# Designing a minibinder against serine acetyltransferase

The target was bacterial serine acetyltransferase.

Target sequence: MTPEQVWRWSQALHRHGFRRSARILKFVNYMLFRAILPPQAQTGRGLRLGHLGLGVVVHPNVTIGADVTIWHHVTISATTWVGSDVRITIEDGVTIGAGSIIVGRHNESLVLGRRCSVGAGSVVTQSIESGAVVVGNPARPIR

Starting binder: QDEFEFYFENNGGGGYDELEELAQRNPRALQLFDIYFDDDEEVDEDDIKDFLLLYRIYYKYFLQ

Co-folded model of the target and the binder:
């Protein structure tokens, strides 16, 4: 049983209106793996949470595509209210290195483009083009 | 802390009373409440009772 699996179950329960069960699974993920993985988020197939999602914190307004890898201690925070139209979107094939912070500007959507890579310990505050590799705080493309 | 004050002031009942007492005895319960519920979420008494049960389990095995 993995945090990704429990998260997917919670998302399915949420979509079908089983609010209490979905919330319980969110808390089970926290108790077992120390990850905060909300049922309102959307995730694609092939998601991998490195080190069983240890220290990963995700905002409900996050959409994650297929074959994304998120390493431990990553924070993905949309600066908006839950359920708003503002989202952080992580497109297919993205890798987010350990300890990185993905933080949207107030009420502003943010996109990590397809197959981009975020280096460990980076702070991303702006959208990243597909295929780019970024590092640092604030994160910048490597040359 | 403001979420607990709002809930206590506007929602009387057994589950809310138990939550208030828990928060006074162990303020860390507020941190777990914030993990369990989302910021803009409406919370009823059944939700509070669920949280209290899970908190007792979590405290017994993880927080002592």
């Amino acid at each position: 049983m993995t945090p990704e699996q429990v998260w997917r179950w919670s998302q399915a329960l949420h979509r079908h209106g089983f609010r209490r069960s979905a919330r319980i699974l969110k808390f089970v993920n926290y108790m077992l793996f120390r990850a905060i993985l909300p049922p309102q988020a959307q995730t694609g197939r092939g998601l991998r949470l490195g080190h069983l999602g240890l220290g990963v914190v995700v905002h409900p307004n996050v959409t994650i595509g297929a074959d994304v890898t998120i390493w431990h201690h990553v924070t993905i925070s949309a600066t908006t209210w839950v359920g708003s139209d503002v989202r952080i979107t992580i497109e297919d094939g993205v890798t987010i290195g350990a300890g990185s912070i993905i933080v949207g500007r107030h009420n502003e959507s943010l996109v990590l483009g397809r197959r981009c890579s975020v280096g460990a310990g980076s702070v991303v505050t702006q959208s990243i083009e597909s295929g780019a590799v970024v590092v640092g705080n604030p994160a910048r493309p490597i040359r | 802390q403001d979420e607990f004050e709002f809930y206590f002031e506007n929602n009387g009942g057994g589950g809310y009373d138990e939550l208030e007492e828990l928060a006074q005895r162990n303020p860390r319960a507020l941190q777990l409440f914030d993990i369990y519920f989302d910021d803009d979420e409406e919370v009823d008494e059944d939700d509070i009772k669920d949280f209290l049960l899970l908190y007792r389990i979590y405290y017994k095995y993880f927080l002592q």

All structures and binding outcomes described here were predicted by computer, not measured.

## Helix 3 and its neighbours

Round 1 changed binder Leu32 to Val, Tyr36 to His and Asp40 to Leu, which made predicted binding far worse than in the starting design, the first template. Leu32 had rested on target Tyr30 and Tyr36 on target Arg23 and Phe27, while Asp40, in the loop after helix 3, had grazed target Trp81 and Val82. The variant could not be placed reliably, and no single mutation could be blamed.

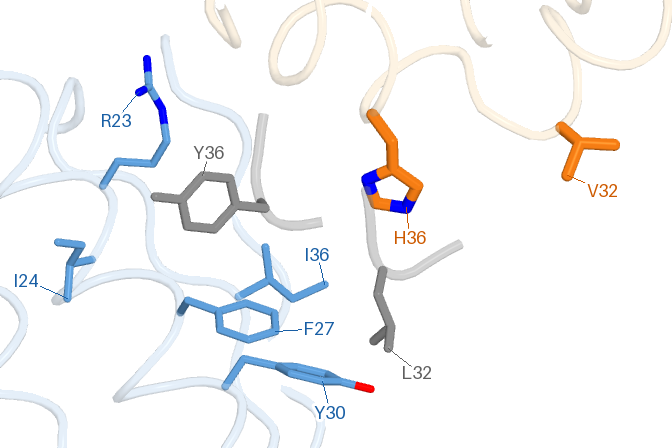
Tyr36 to His and Leu32 to Val on the template's pose, with old side chains gray, new ones orange, and target Arg23, Phe27 and Tyr30 blue. Here and below, any dashes link polar atoms that lie close in one sampled model; the description keeps to bonds found in a majority of the models.

In round 2, with binder Ile35 to Glu and Phe37 to Gln, predicted recognition was poorer than in the template. Ile35 had lain against target Tyr30 and Ile36, its backbone hydrogen-bonded to target Lys26, and Phe37 had leaned on target Arg23. No dependable pose emerged, possibly because polar side chains replaced nonpolar packing.

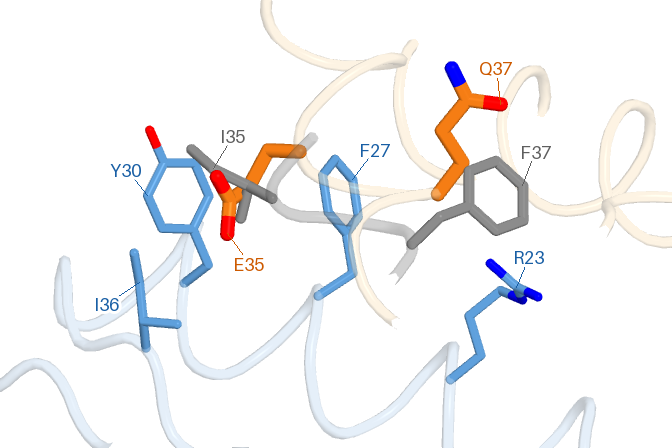
Ile35 to Glu and Phe37 to Gln near target Arg23, Phe27, Tyr30 and Ile36.

The round 3 variant, with binder Asp40 to Trp, Asp47 to Trp and Tyr58 to Leu, was computed to be a far worse binder. On helix 4, Asp47 had formed salt bridges with target Arg19 and Arg23, while Tyr58 had covered target Phe27, Met31 and Arg34, hydrogen-bonding to the last. Neither replacement could supply those polar links, which may explain the lack of a credible pose.

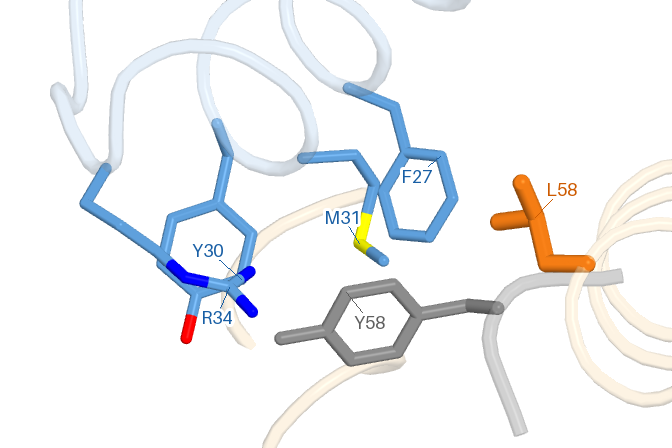
Tyr58 to Leu beside target Phe27, Tyr30, Met31 and Arg34.

With binder Leu32 to Asp alone in round 4, the target was predicted to be engaged worse than by the template. Leucine had touched target Tyr30, whereas the aspartate variant had no clear placement. A charge probably suited this aromatic surface poorly.

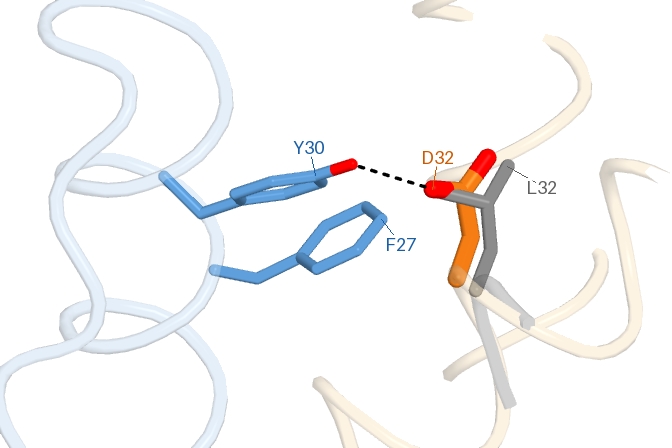
Leu32 to Asp beside target Phe27 and Tyr30.

Round 5 changed binder Leu32 to Ala, Ile35 to Val and Tyr36 to Met, which improved predicted binding and gave a new template. Ala32 met target Phe27 instead of Tyr30. Val35 kept isoleucine's contacts, Met36 still lay on target Arg23 and Phe27, and binder Asp40 settled against target Val82. Smaller nonpolar side chains may have seated the helix better, although their separate effects were unknown.

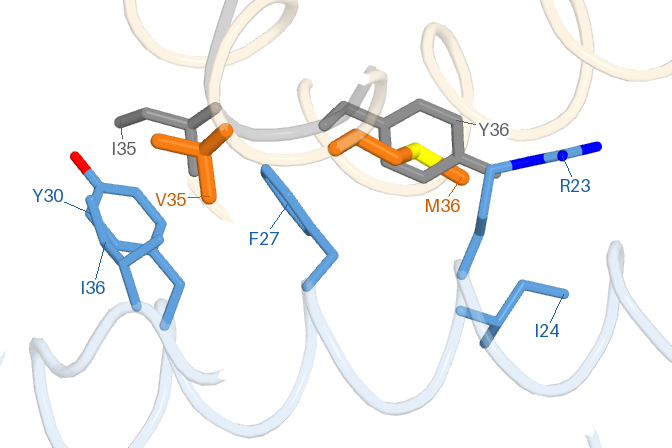
Ile35 to Val and Tyr36 to Met near target Arg23, Phe27, Tyr30 and Ile36.

In round 6, with binder Ala32 to Asp, Val35 to Ile and Glu41 to Ser, modelled recognition was far poorer and the pose uncertain. Isoleucine had earlier made the same contacts as valine. The likelier causes were a charge replacing alanine beside target Phe27 and the loss of Glu41's salt bridges to target Arg19 and Arg23.

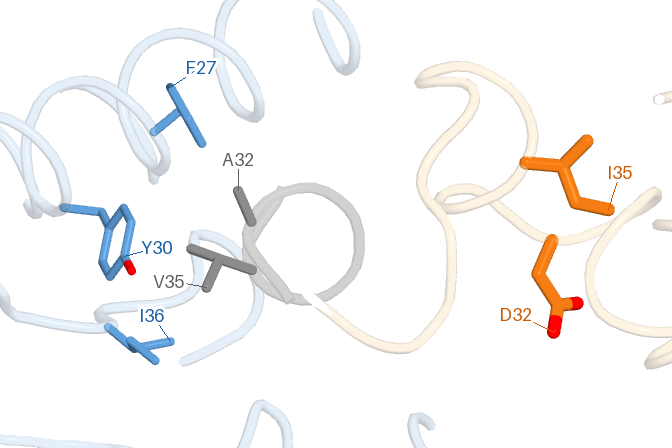
Val35 to Ile and Ala32 to Asp on the template's pose, with target Phe27, Tyr30 and Ile36.

## Around the target's arginines

The round 7 variant, with binder Asp38 to Asn, Glu41 to Ser and Asp50 to Tyr, was predicted to be a much worse binder. Asp38 had paired with target Lys26, hydrogen-bonded to target Gln40 and touched target Val82. Glu41 had bridged to target Arg19 and Arg23, and Asp50 to target Arg20. No reliable complex emerged, plausibly because three acids facing a basic surface were gone.

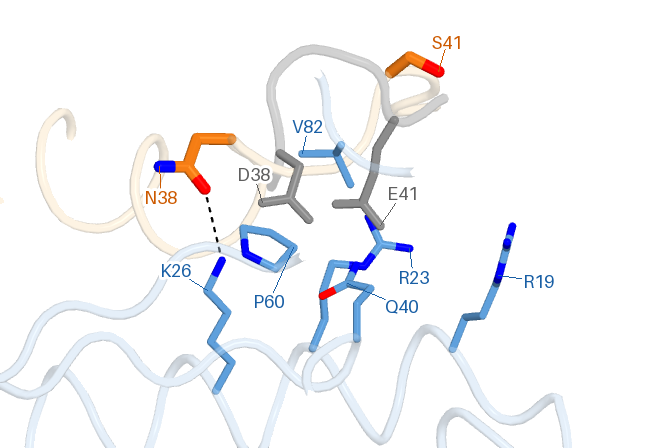
Asp38 to Asn and Glu41 to Ser near target Arg19, Arg23, Lys26 and Gln40.

With binder Met36 to Glu, Asp47 to Glu and Leu54 to Glu in round 8, computed engagement was far worse, without a settled pose. Position 47, which had paired with target Arg23, stayed acidic. However, Met36 had lain on target Arg23 and Phe27, and Leu54 on target Ile24 and Phe27, so the new acids probably faced a nonpolar patch.

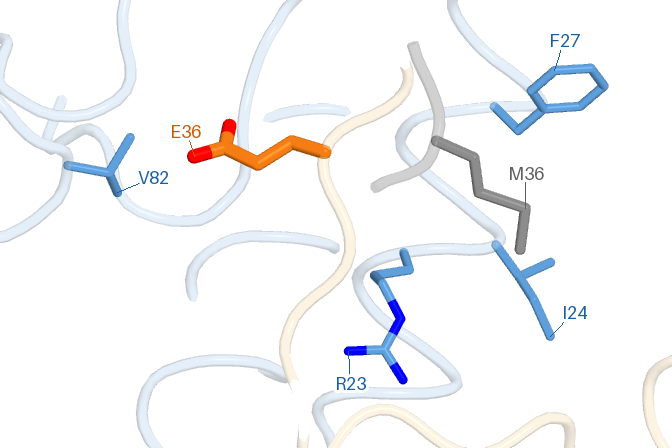
Met36 to Glu on the template's pose, with target Arg23, Ile24 and Phe27.

Round 9 changed binder Phe37 to Leu and Asp47 to Ile, which made predicted binding far worse. Both original residues had held target Arg23, one by packing and the other by a salt bridge. The variant's placement was uncertain, and aliphatic side chains were presumably poor substitutes for a ring and a charge.

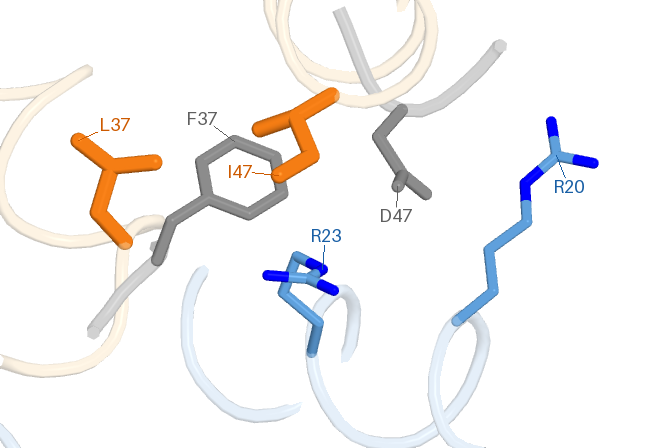
Phe37 to Leu and Asp47 to Ile beside target Arg20 and Arg23.

## Outside the contact surface

In round 10, with binder Gly12 to Glu and Leu30 to Lys, predicted recognition improved, and both mutations joined the template. Neither position touched the target consistently before or after, and binder Asp40 lost its packing against target Val82. The contacts did not explain the gain.

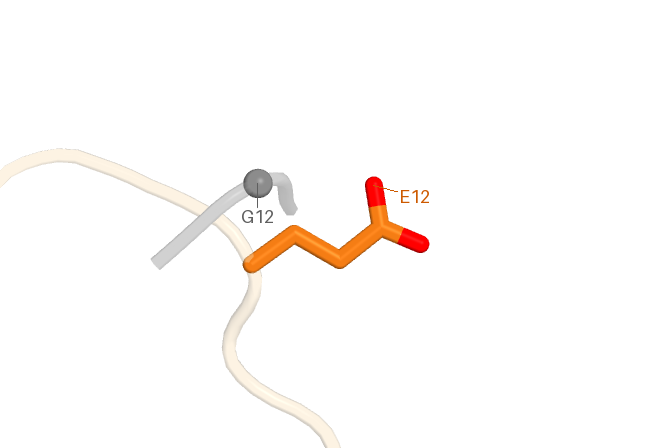
Gly12 to Glu, with no target residue close enough to draw.

## Helix 4

The round 11 variant, with binder Leu54 to Met, was predicted to be about as good a binder as the template, which was kept. Methionine covered target Ile24 and Phe27 as leucine had, suggesting that either nonpolar chain fitted. Binder Asp46 gained packing and a salt bridge with target Arg20, while binder Asp50 lost its packing there.

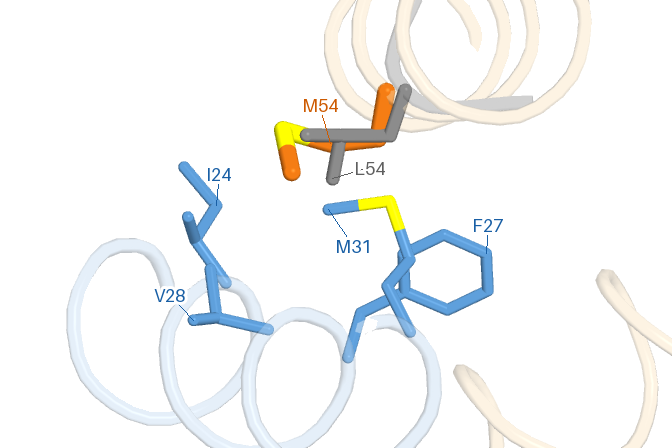
Leu54 to Met near target Ile24, Phe27, Val28 and Met31.

With binder Asp38 to Arg, Asp50 to Tyr and Tyr58 to Trp in round 12, modelled engagement was far worse, and the binder shifted. Arg38 touched target Ile36 instead of Lys26, Gln40 and Val82. Tyr50 lay on target Arg20 and Ile24 without a salt bridge. Trp58 met target Met31 and Leu32 but left target Phe27, Tyr30 and Arg34. Binder Ala32, Leu54 and Phe62 also lost contacts, and new salt bridges from binder Asp39 and Asp40 apparently did not compensate.

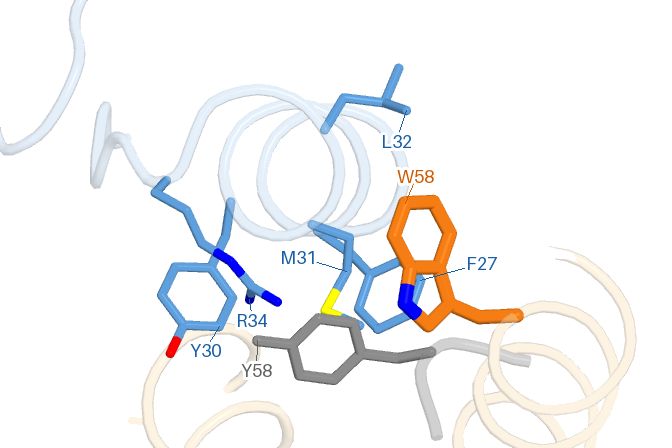
Tyr58 to Trp near target Phe27, Tyr30, Met31, Leu32 and Arg34.

Round 13 changed binder Asp47 to Glu and Tyr58 to Arg, which sharply weakened predicted binding and left no trustworthy pose. Arginine replaced the ring on target Phe27, Tyr30 and Met31 and may have been repelled by target Arg34. The longer acid could also have fitted target Arg23 less well.

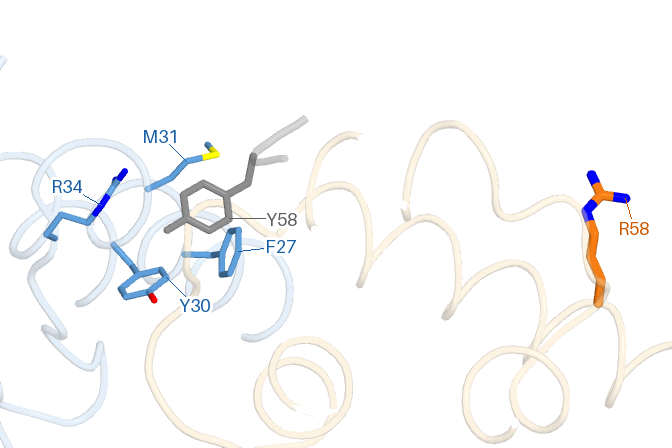
Tyr58 to Arg on the template's pose, with target Phe27, Tyr30, Met31 and Arg34.

## The connecting loop and its flanks

In round 14, with binder Val35 to Asp and Asp47 to Tyr, predicted recognition was far poorer, with no clear binding mode. The likely costs were a charge where valine had met target Tyr30 and Ile36, and a lost salt bridge to target Arg23.

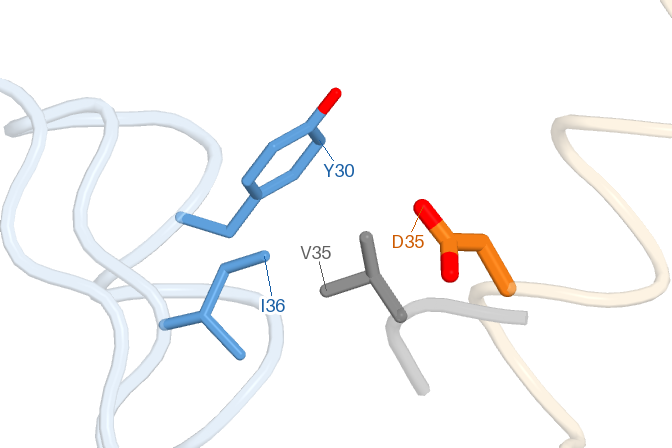
Val35 to Asp on the template's pose, with target Tyr30 and Ile36.

The round 15 variant, with binder Asp40 to Gly, was computed to be a far better binder and became the template. Aspartate had only brushed target Trp81 and Val82, and glycine brushed just Val82. Nearby, binder Asp38 released target Lys26, Gln40 and Val82, while target Arg23 gained a salt bridge from binder Asp39 and backbone hydrogen bonds from binder Glu41 and Glu42. Glycine's flexibility probably let the loop close around this arginine.

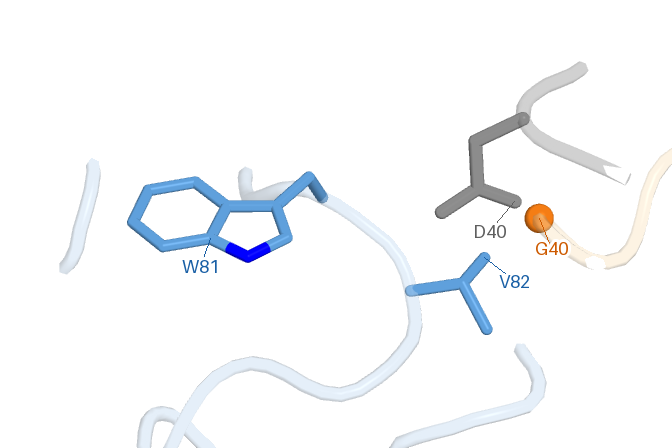
Asp40 to Gly beside target Trp81 and Val82.

With binder Val35 to Arg, Phe37 to Trp and Asp46 to Asn in round 16, predicted engagement was far worse and the pose unresolved. Val35 had fitted against target Tyr30 and Ile36, Phe37 had touched target Arg23, and Asp46 had paired with target Arg20. Added bulk and a less negative surface may both have hurt.

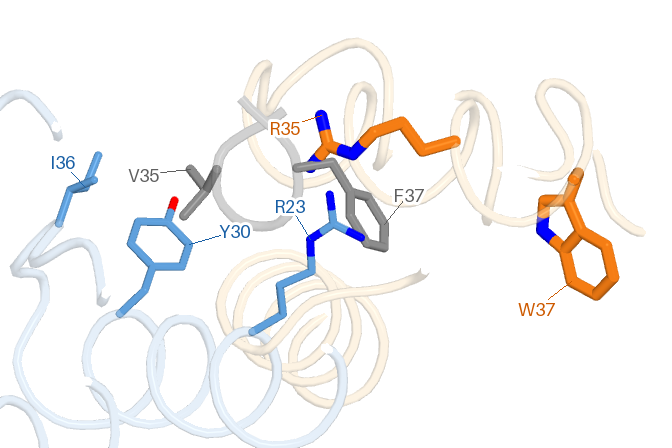
Val35 to Arg and Phe37 to Trp on the template's pose, with target Arg23, Tyr30 and Ile36.

## The whole interface

The best design came from round 15 and was predicted to bind far better than the start. It carried Gly12 to Glu, Leu30 to Lys, Leu32 to Ala, Ile35 to Val, Tyr36 to Met and Asp40 to Gly.

Final binder: QDEFEFYFENNEGGGYDELEELAQRNPRAKQAFDVMFDDGEEVDEDDIKDFLLLYRIYYKYFLQ

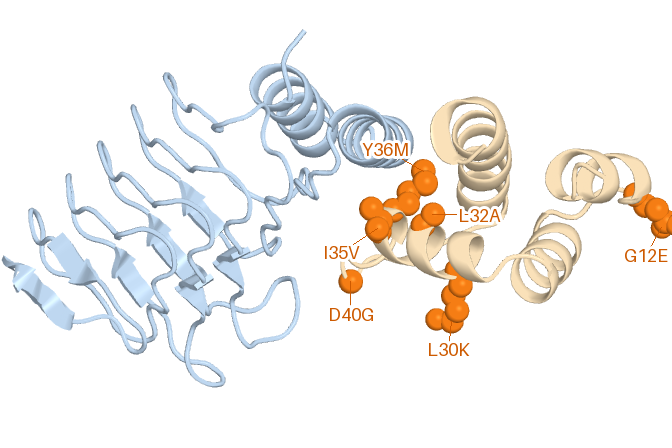
The final complex, with the target pale blue, the binder pale orange and mutated side chains as orange spheres.

The predictions favored a nonpolar face over target Ile24, Phe27, Tyr30, Met31 and Ile36. The binder supplied it through compact Ala32 and Val35, flexible Met36, leucine or methionine at 54, and aromatic Tyr58 and Phe62.

They also favored acids toward target Arg19, Arg20 and Arg23, from binder positions 39, 41, 44, 46, 47 and 50, with binder Phe37 against Arg23 and glycine at loop position 40. The changes to avoid, judged mostly from combined mutations, were charges at binder positions 32, 35, 36, 54 and 58, and removal of the acids facing those arginines.